# Designing a minibinder for large ribosomal subunit protein mL53

The target was large ribosomal subunit protein mL53 from Actinopterygii.

Target sequence: MAASKKAGVVLKTVKQIIVQFCPFDNNARSAREFLSIVWSDRARSTNMNCEVITQVKHDRSEPTIDVMFVDGERLLMKGSNLTIKEILSALQSHCSAKDPQAKAGDKK

Starting binder: SKEELERFSEFFAERAEEGSRVERLMALIYLEAWFELSEEEKEEKYDQLVENLPDELREVFEEYLANN

The two are predicted to dock like this:
């Protein structure tokens, strides 16, 4: 089946996401885009219990994306050097590794 | 202040269309960061803020400031 590969994100195995960035620096674009995606209705529907926290910085702190999974593992990504595609790829890879149904479910 | 955040939220809602919830949330983040700046910092960082806003938010933000 030519199931469309949607650009959305599946948060089923994610417990908490903390996105930190400075709105006044142009190095936060990917973190900002990531936040928009995980706040979306599509992402939220995959896990209504996933907590998304935004921390606004007023200095030149590097943007970070800190993901805690339900098994206690953490994934820390530094947004200044990563594109949105790289961030989503890393997140989904970790999610797939922890969710056997997600690996099988991708075939829908 | 809280009153300013409420005015901006209503101002943004008047210009945003259905399905813009994420854009509203993003705009509040930028607005909160903006109002925490001193007057001197606002003058220094205005251009930088406008450059980093999404296009839809930029127009609304600039209109808000023109009306206040």
């Amino acid at each position: 089946m030519a199931a469309s590969k949607k650009a959305g994100v599946v948060l089923k195995t994610v417990k908490q996401i903390i996105v930190q960035f400075c709105p006044f620096d142009n190095n936060a674009r990917s973190a900002r885009e990531f936040l928009s995606i995980v706040w979306s209705d599509r992402a939220r529907s995959t896990n209504m219990n996933c907590e998304v926290i935004t921390q606004v910085k007023h200095d030149r702190s590097e943007p970070t994306i800190d993901v805690m999974f339900v098994d206690g593992e953490r994934l820390l990504m530094k947004g200044s050097n990563l594109t949105i595609k790289e961030i989503l790829s890393a997140l989904q890879s970790h999610c797939s590794a922890k969710d056997p149904q997600a690996k099988a479910g991708d075939k829908k | 202040s809280k009153e300013e955040l409420e005015r901006f939220s209503e101002f943004f809602a008047e210009r945003a269309e259905e399905g813009s919830r994420v854009e509203r949330l993003m705009a509040l983040i930028y607005l909160e960061a903006w109002f925490e700046l001193s007057e001197e910092e606002k003058e220094e960082k205005y251009d930088q803020l406008v450059e980093n806003l999404p296009d839809e938010l930029r127009e609304v933000f600039e209109e808000y400031l023109a009306n206040n």

All structures and binding effects described here were predicted by computation, not measured.

## The helices around target Phe24 and Arg32

The first variant put glutamine in place of binder Tyr30, methionine in place of Glu36, phenylalanine in place of Leu49 and aspartate in place of Pro54: a probable wash for predicted binding. Tyr30 had touched target Pro23 and hydrogen-bonded to Arg32, Glu36 had bonded to target His58, and Leu49 had rested on target Phe24. Pro54 had no steady partner. The variant could not be placed reliably, and the starting design remained the baseline.

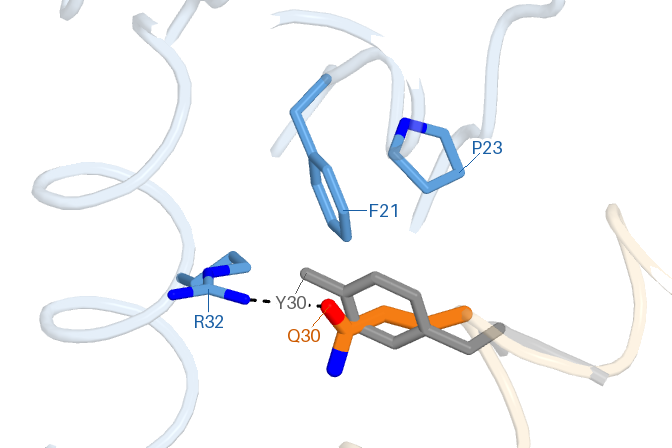
Glutamine (orange) in place of binder Tyr30 (gray), with target Phe21, Pro23 and Arg32 (blue). Each close-up shows one of several predicted models, with close polar atoms joined by dashes; the discussion ignores those that don't recur across predictions.

Modeling suggested that, with lysine in place of Glu36, the binder retained its affinity. The glutamate's hydrogen bond to target His58 may therefore have mattered little, although the lysine's position was uncertain. The mutation was not kept.

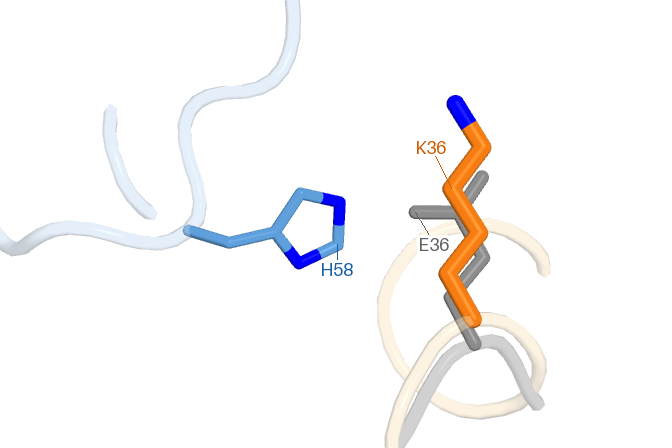
Lysine in place of Glu36, with target His58.

Introduced together, glutamate in place of Met26, methionine in place of Glu36, glycine in place of Lys45 and tyrosine in place of Asn52 compromised the binder's predicted affinity. All four original residues had touched the target, Met26 lying against its Arg32, Leu35 and Trp39. A charge in that partly greasy site could have been costly, as could glycine within a helix, but no dependable structure emerged and no mutation was isolated.

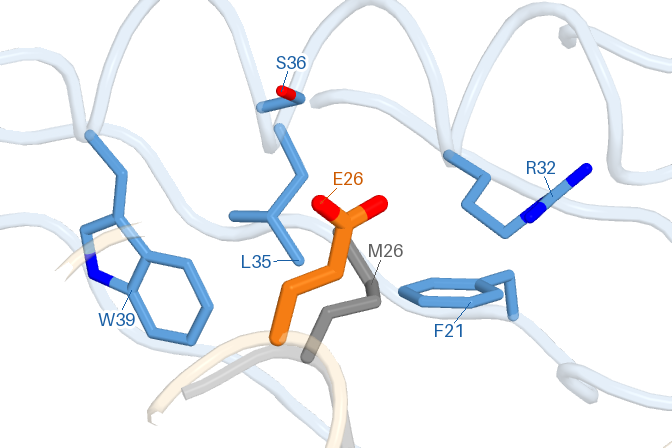
Glutamate in place of Met26, with target Phe21, Arg32, Leu35 and Trp39.

Isoleucine in place of binder Tyr30, compared with the baseline, produced equivalent predicted binding and was set aside. Isoleucine lacks the hydroxyl for bonding to target Arg32, so that bond seemed dispensable here, though the new contacts were unresolved.

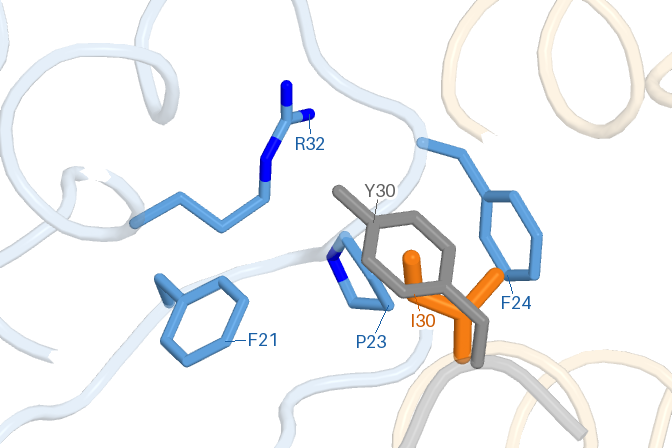
Isoleucine in place of Tyr30, with target Phe21, Pro23, Phe24 and Arg32.

Next came glutamate in place of Gln48, on the binder's third helix: a probable improvement in modeled binding, and the new baseline. The glutamine had hydrogen-bonded to the backbone of target Phe24, whereas the glutamate packed against that residue. Binder Ile29 also gained target Phe21 and Pro23, and binder Tyr30 reached Phe24, so the benefit may have come from a reseating of the second helix.

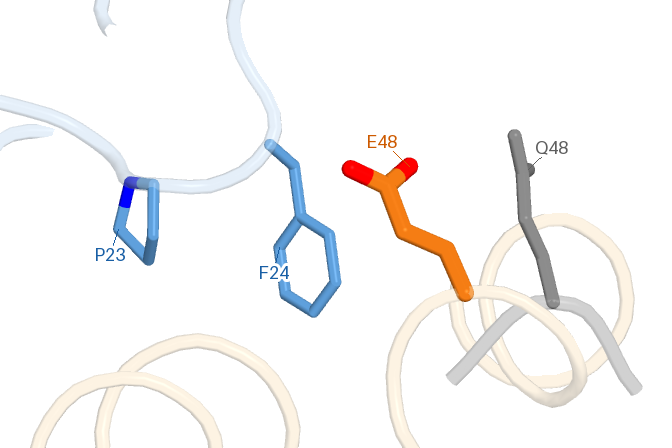
Glutamate in place of Gln48, with target Pro23 and Phe24 and the old binder overlaid on the new pose.

## The second helix, from target Trp39 to His58

With histidine in place of Arg21 and lysine in place of Ala33, modeling suggested that the binder lost a great deal of affinity. Arg21 had hydrogen-bonded to the backbone of target Trp39, and Ala33 had nestled against target Pro23 and Phe24. No reliable arrangement was found; either the shorter reach at 21 or a charge against those nonpolar rings could have been responsible.

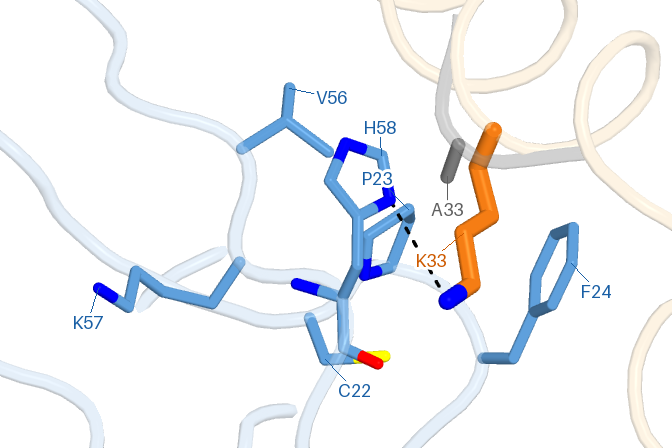
Lysine in place of Ala33, with target Pro23, Phe24, Val56 and His58.

Introduced into the binder, methionine in place of Tyr30 and phenylalanine in place of Ala33 gave a lower predicted affinity. Both original residues had lain against target Pro23 and Phe24, so the pair altered adjacent helical turns over one patch. Without a trustworthy structure, neither could be singled out.

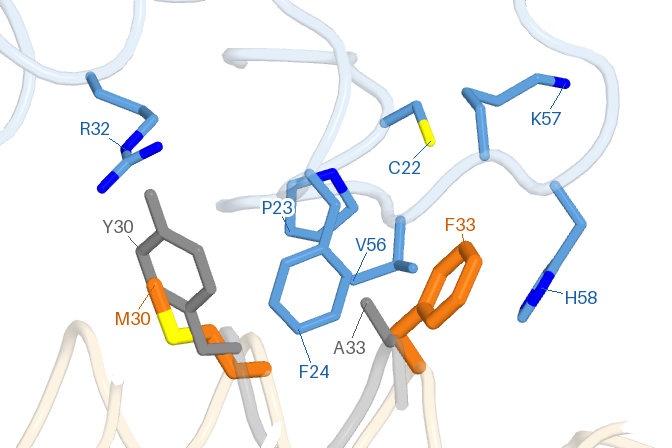
Phenylalanine in place of Ala33 and methionine in place of Tyr30, with target Pro23, Phe24, Arg32 and His58.

Isoleucine in place of binder Arg21 produced far looser predicted binding than the baseline. The arginine had leaned on target Arg44 despite their like charges, but isoleucine, while removing that repulsion, has no side-chain donor for the backbone of target Trp39. The complex was uncertain, yet both variants at this position pointed to the value of a long hydrogen-bond donor.

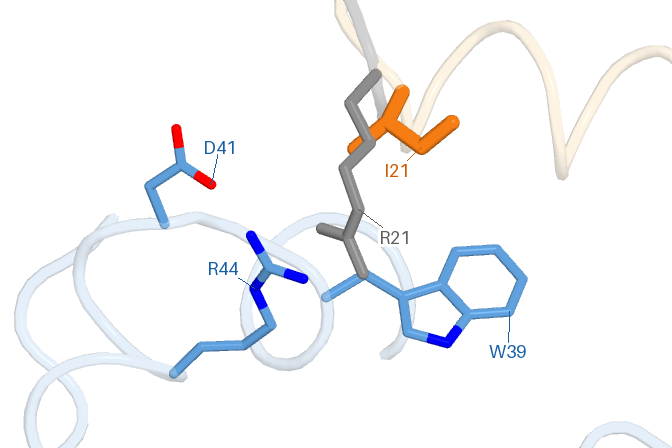
Isoleucine in place of Arg21, with target Trp39, Asp41 and Arg44.

Then came leucine in place of binder Ala33: a probable impairment, and a large one in the prediction. The branched side chain may have fitted poorly where alanine's methyl had met target Pro23 and Phe24, though no firm placement confirmed this.

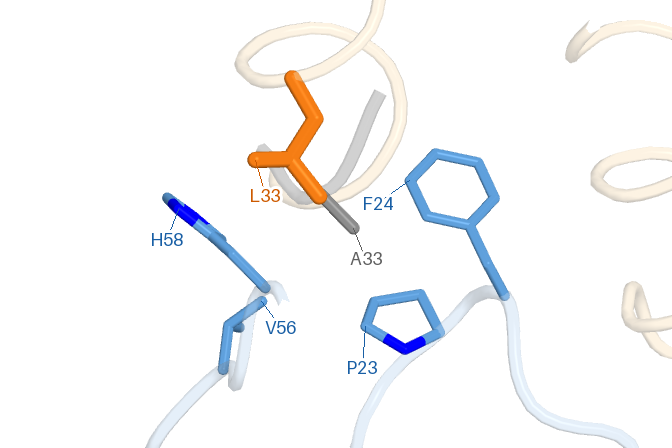
Leucine in place of Ala33, with target Pro23, Phe24, Val56 and His58.

Modeling suggested that, with phenylalanine in place of both Met26 and Ala33, the binder retained its affinity. Phe33 kept target Pro23 and Phe24 and extended to Val56 and His58, so bulk itself was acceptable there. Phe26 kept target Arg32 but traded Trp39 for Leu35 and Ser36. Binder Glu48 gained a salt bridge to target Arg60, while Tyr30 lost its bond to target Arg32. Gains and losses may have canceled, and the baseline stood.

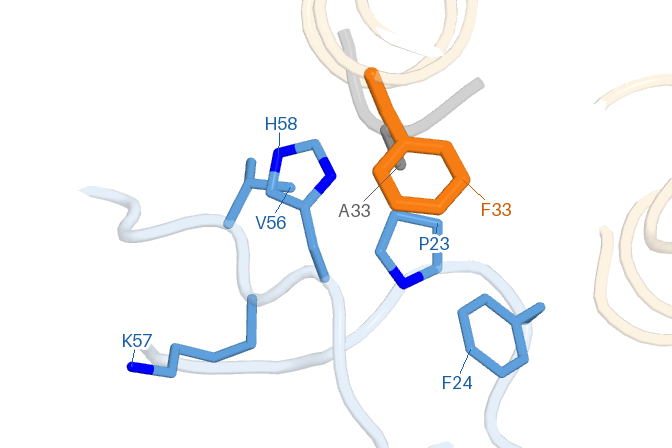
Phenylalanine in place of Ala33, with target Pro23, Phe24, Val56 and His58.

Glutamate in place of Val22, introduced into the binder, left predicted affinity conserved and was not adopted. Valine had touched target Ser36 and Trp39; glutamate touched Trp39 and Ser40, suggesting that this spot could accommodate a charge.

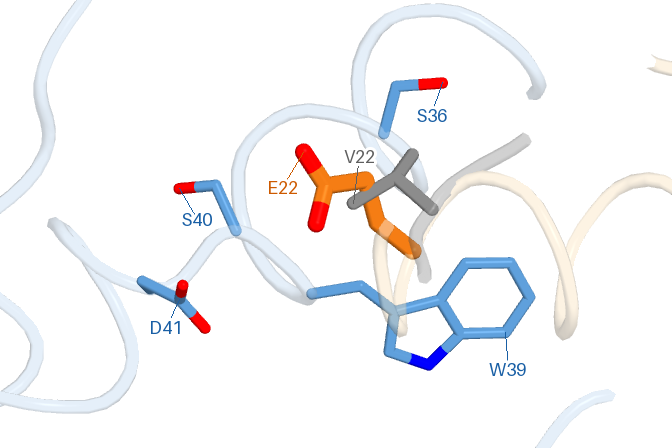
Glutamate in place of Val22, with target Ser36, Trp39, Ser40 and Asp41.

A binder with tryptophan in place of Met26, glutamine in place of Tyr30, phenylalanine in place of Ala33 and asparagine in place of Lys45 showed far looser predicted binding than the baseline. Tyr30, Ala33 and Lys45 had all contacted target Phe24. Disturbing them together may have undone that packing, but the variant had no credible bound structure to check.

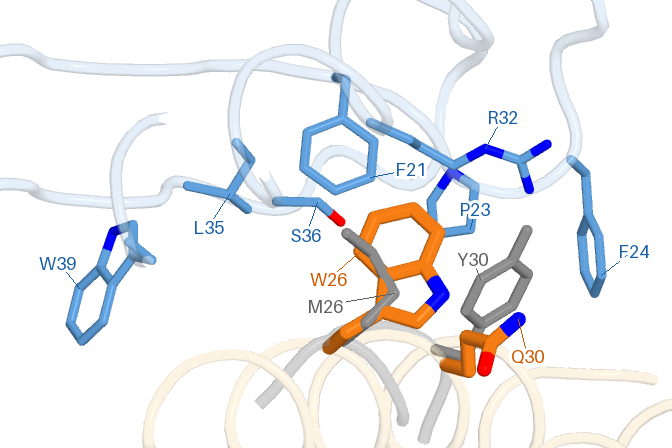
Tryptophan in place of Met26 and glutamine in place of Tyr30, with target Phe21, Pro23, Phe24, Arg32 and Trp39.

Another variant put phenylalanine in place of binder Leu5, leucine in place of Phe12, phenylalanine in place of Ala33 and histidine in place of Lys45: a probable improvement in computed binding, with all four carried forward. Positions 5 and 12 had no steady target contact, and His45 stayed on target Phe24. Phe33 again spread across target Pro23, Phe24, Val56 and His58, where a flat ring may fit better than a branched leucine.

Binder Glu48 also bridged to target Arg60, Tyr30 bonded to the backbone of target Pro23, and Leu49 reached that proline, although Ile29 and Tyr30 gave up some packing. Phe33 was a plausible contributor, but its effect was not isolated.

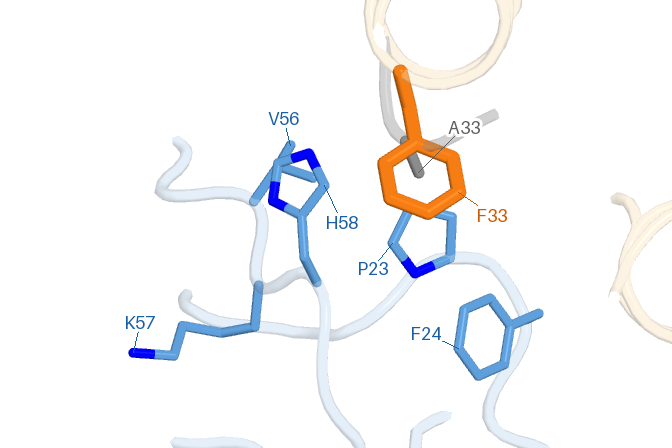
Phenylalanine in place of Ala33, with target Pro23, Phe24, Val56 and His58.

With tryptophan in place of Met26 and asparagine in place of Leu28, modeling suggested that the binder gained affinity, and this became the baseline. Met26 had by then lain against target Leu35, Ser36 and Trp39. Tryptophan covered target Phe21, Arg32 and Leu35 and hydrogen-bonded to Ser36, its broad ring and polar NH apparently suiting this mixed surface. Binder Arg21 gained a salt bridge to target Asp41 and packed against Trp39, which binder Val22 and Ile29 released. Position 28 had no steady partner, but an indirect contribution remained possible.

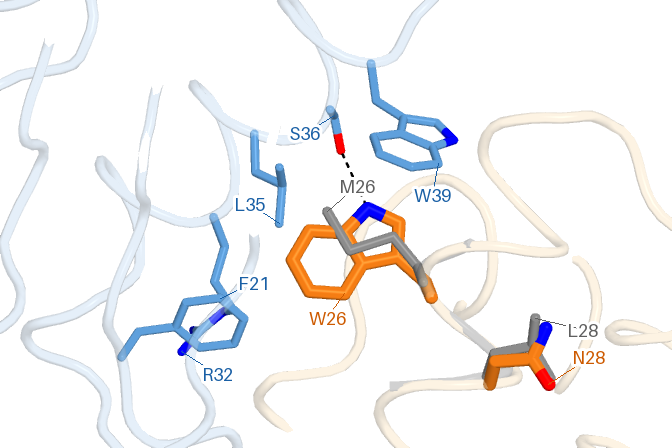
Tryptophan in place of Met26 and asparagine in place of Leu28, with target Phe21, Arg32, Leu35, Ser36 and Trp39.

Introduced into this binder, leucine in place of Tyr30 compromised predicted affinity. Tyrosine had pressed against target Pro23 and bonded to its backbone, whereas leucine only grazed it. Isoleucine had been tolerated before that backbone bond appeared, so the tyrosine's value probably depended on its surroundings.

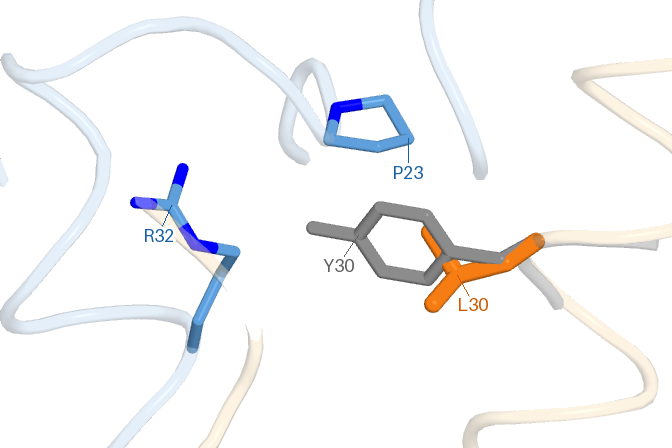
Leucine in place of Tyr30, with target Pro23 and Arg32.

## The first helix, off the contact surface

Arginine in place of binder Glu4, compared with the baseline, produced tighter predicted binding and was kept. Neither residue touched the target consistently, so the contacts did not explain the gain.

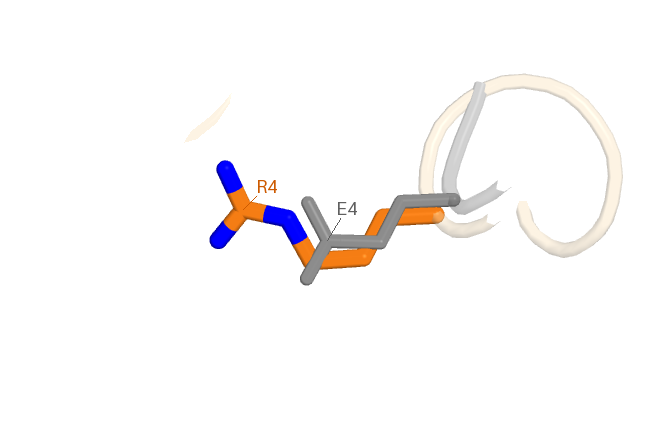
Arginine in place of Glu4, with no target residue close enough to draw.

Alanine in place of binder Ser9 came with lysine in place of Arg15: a probable wash in modeled binding, leaving the baseline unchanged. Neither position engaged the target steadily, before or after.

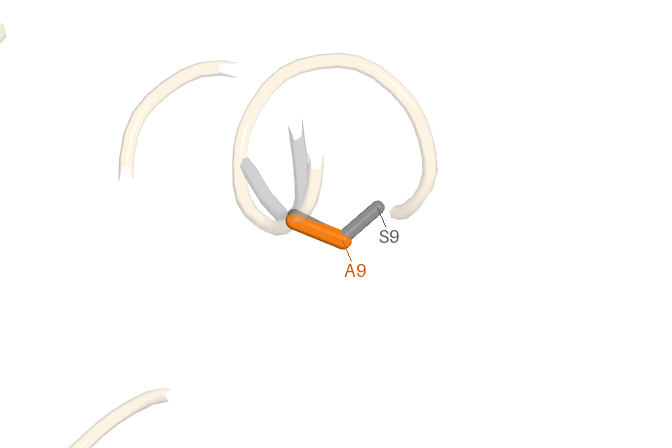
Alanine in place of Ser9, with no target residue close enough to draw.

## The third helix and the target's Phe24 loop

Modeling suggested that, with methionine in place of Glu48 and valine in place of Leu49, the binder lost affinity. Both still touched target Phe24, but neutral methionine forfeited the salt bridge to target Arg60, and the shorter valine no longer reached target Pro23. Binder Asn52 also moved a hydrogen bond from the backbone of target Phe24 to Asn26. Any of these changes could have contributed.

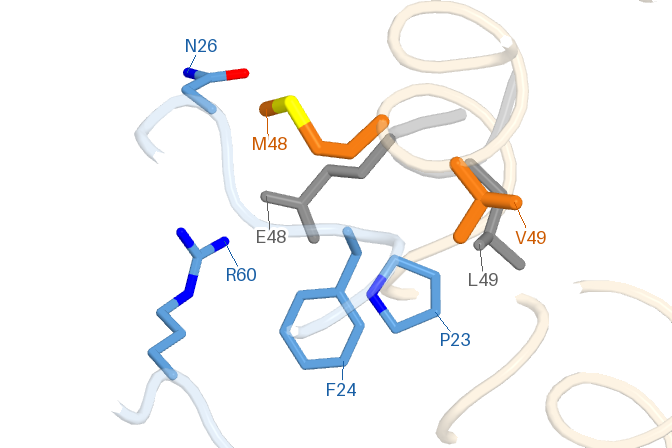
Methionine in place of Glu48 and valine in place of Leu49, with target Pro23, Phe24, Asn26 and Arg60.

Introduced alone, threonine in place of binder Asn52 severely compromised predicted affinity. Asparagine had packed against target Phe24, Asn26 and Arg32, hydrogen-bonding to Arg32 and the Phe24 backbone. Threonine still touched Phe24 and bonded to the backbone of target Pro23, but lost the rest, and binder Glu56 lost its bond to target Ser36. The amide seemed to link the target's loop and helix in a way the shorter side chain could not.

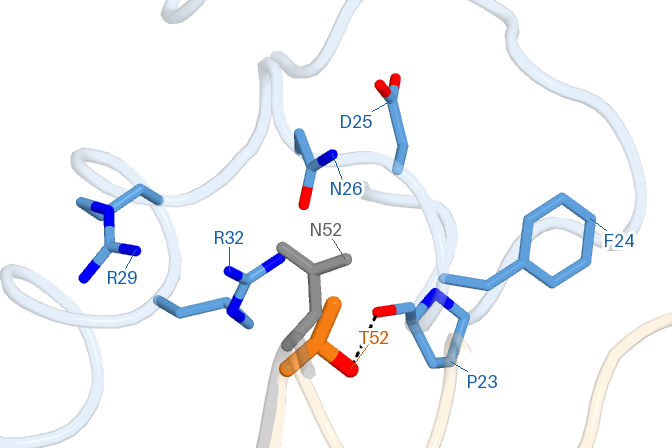
Threonine in place of Asn52, with target Pro23, Phe24, Asn26 and Arg32.

## The whole interface

The best design carried Arg4, Phe5, Leu12, Trp26, Asn28, Phe33, His45 and Glu48. It was predicted to bind far better than the starting binder, with a confidently modeled interface.

Final binder: SKERFERFSEFLAERAEEGSRVERLWANIYLEFWFELSEEEKEEHYDELVENLPDELREVFEEYLANN

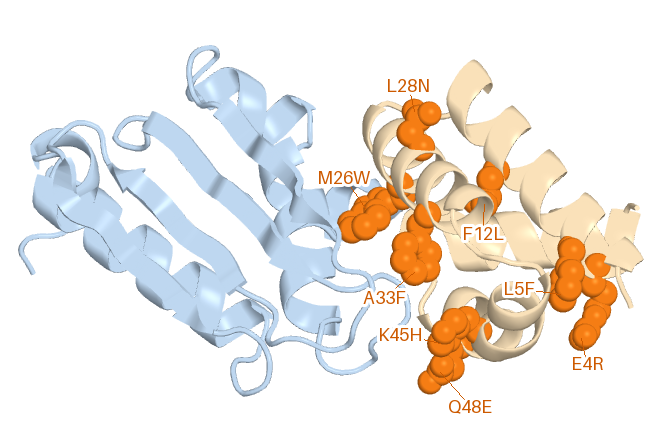
The final complex, with the target in pale blue, the binder in pale orange and the mutated side chains as orange spheres.

The predictions favored an aromatic face on the binder's second helix: Trp26 over target Phe21, Arg32 and Leu35, Tyr30 bonded to the backbone of target Pro23, and Phe33 reaching target Val56 and His58. Trp26 and Phe33 were favored only in particular combinations. Binder Arg21 supplied a long, positive donor for target Trp39 and Asp41. On the third helix, the models preferred an acid at 48 facing target Arg60, a leucine-sized hydrophobe at 49 and an amide at 52, all gathered around target Phe24.

The predictions argued against shortening binder Arg21 or Asn52, placing leucine at 33, or removing Tyr30 once its backbone bond had formed. Positions 22 and 36 appeared more forgiving, and arginine was favored at 4 for no evident structural reason.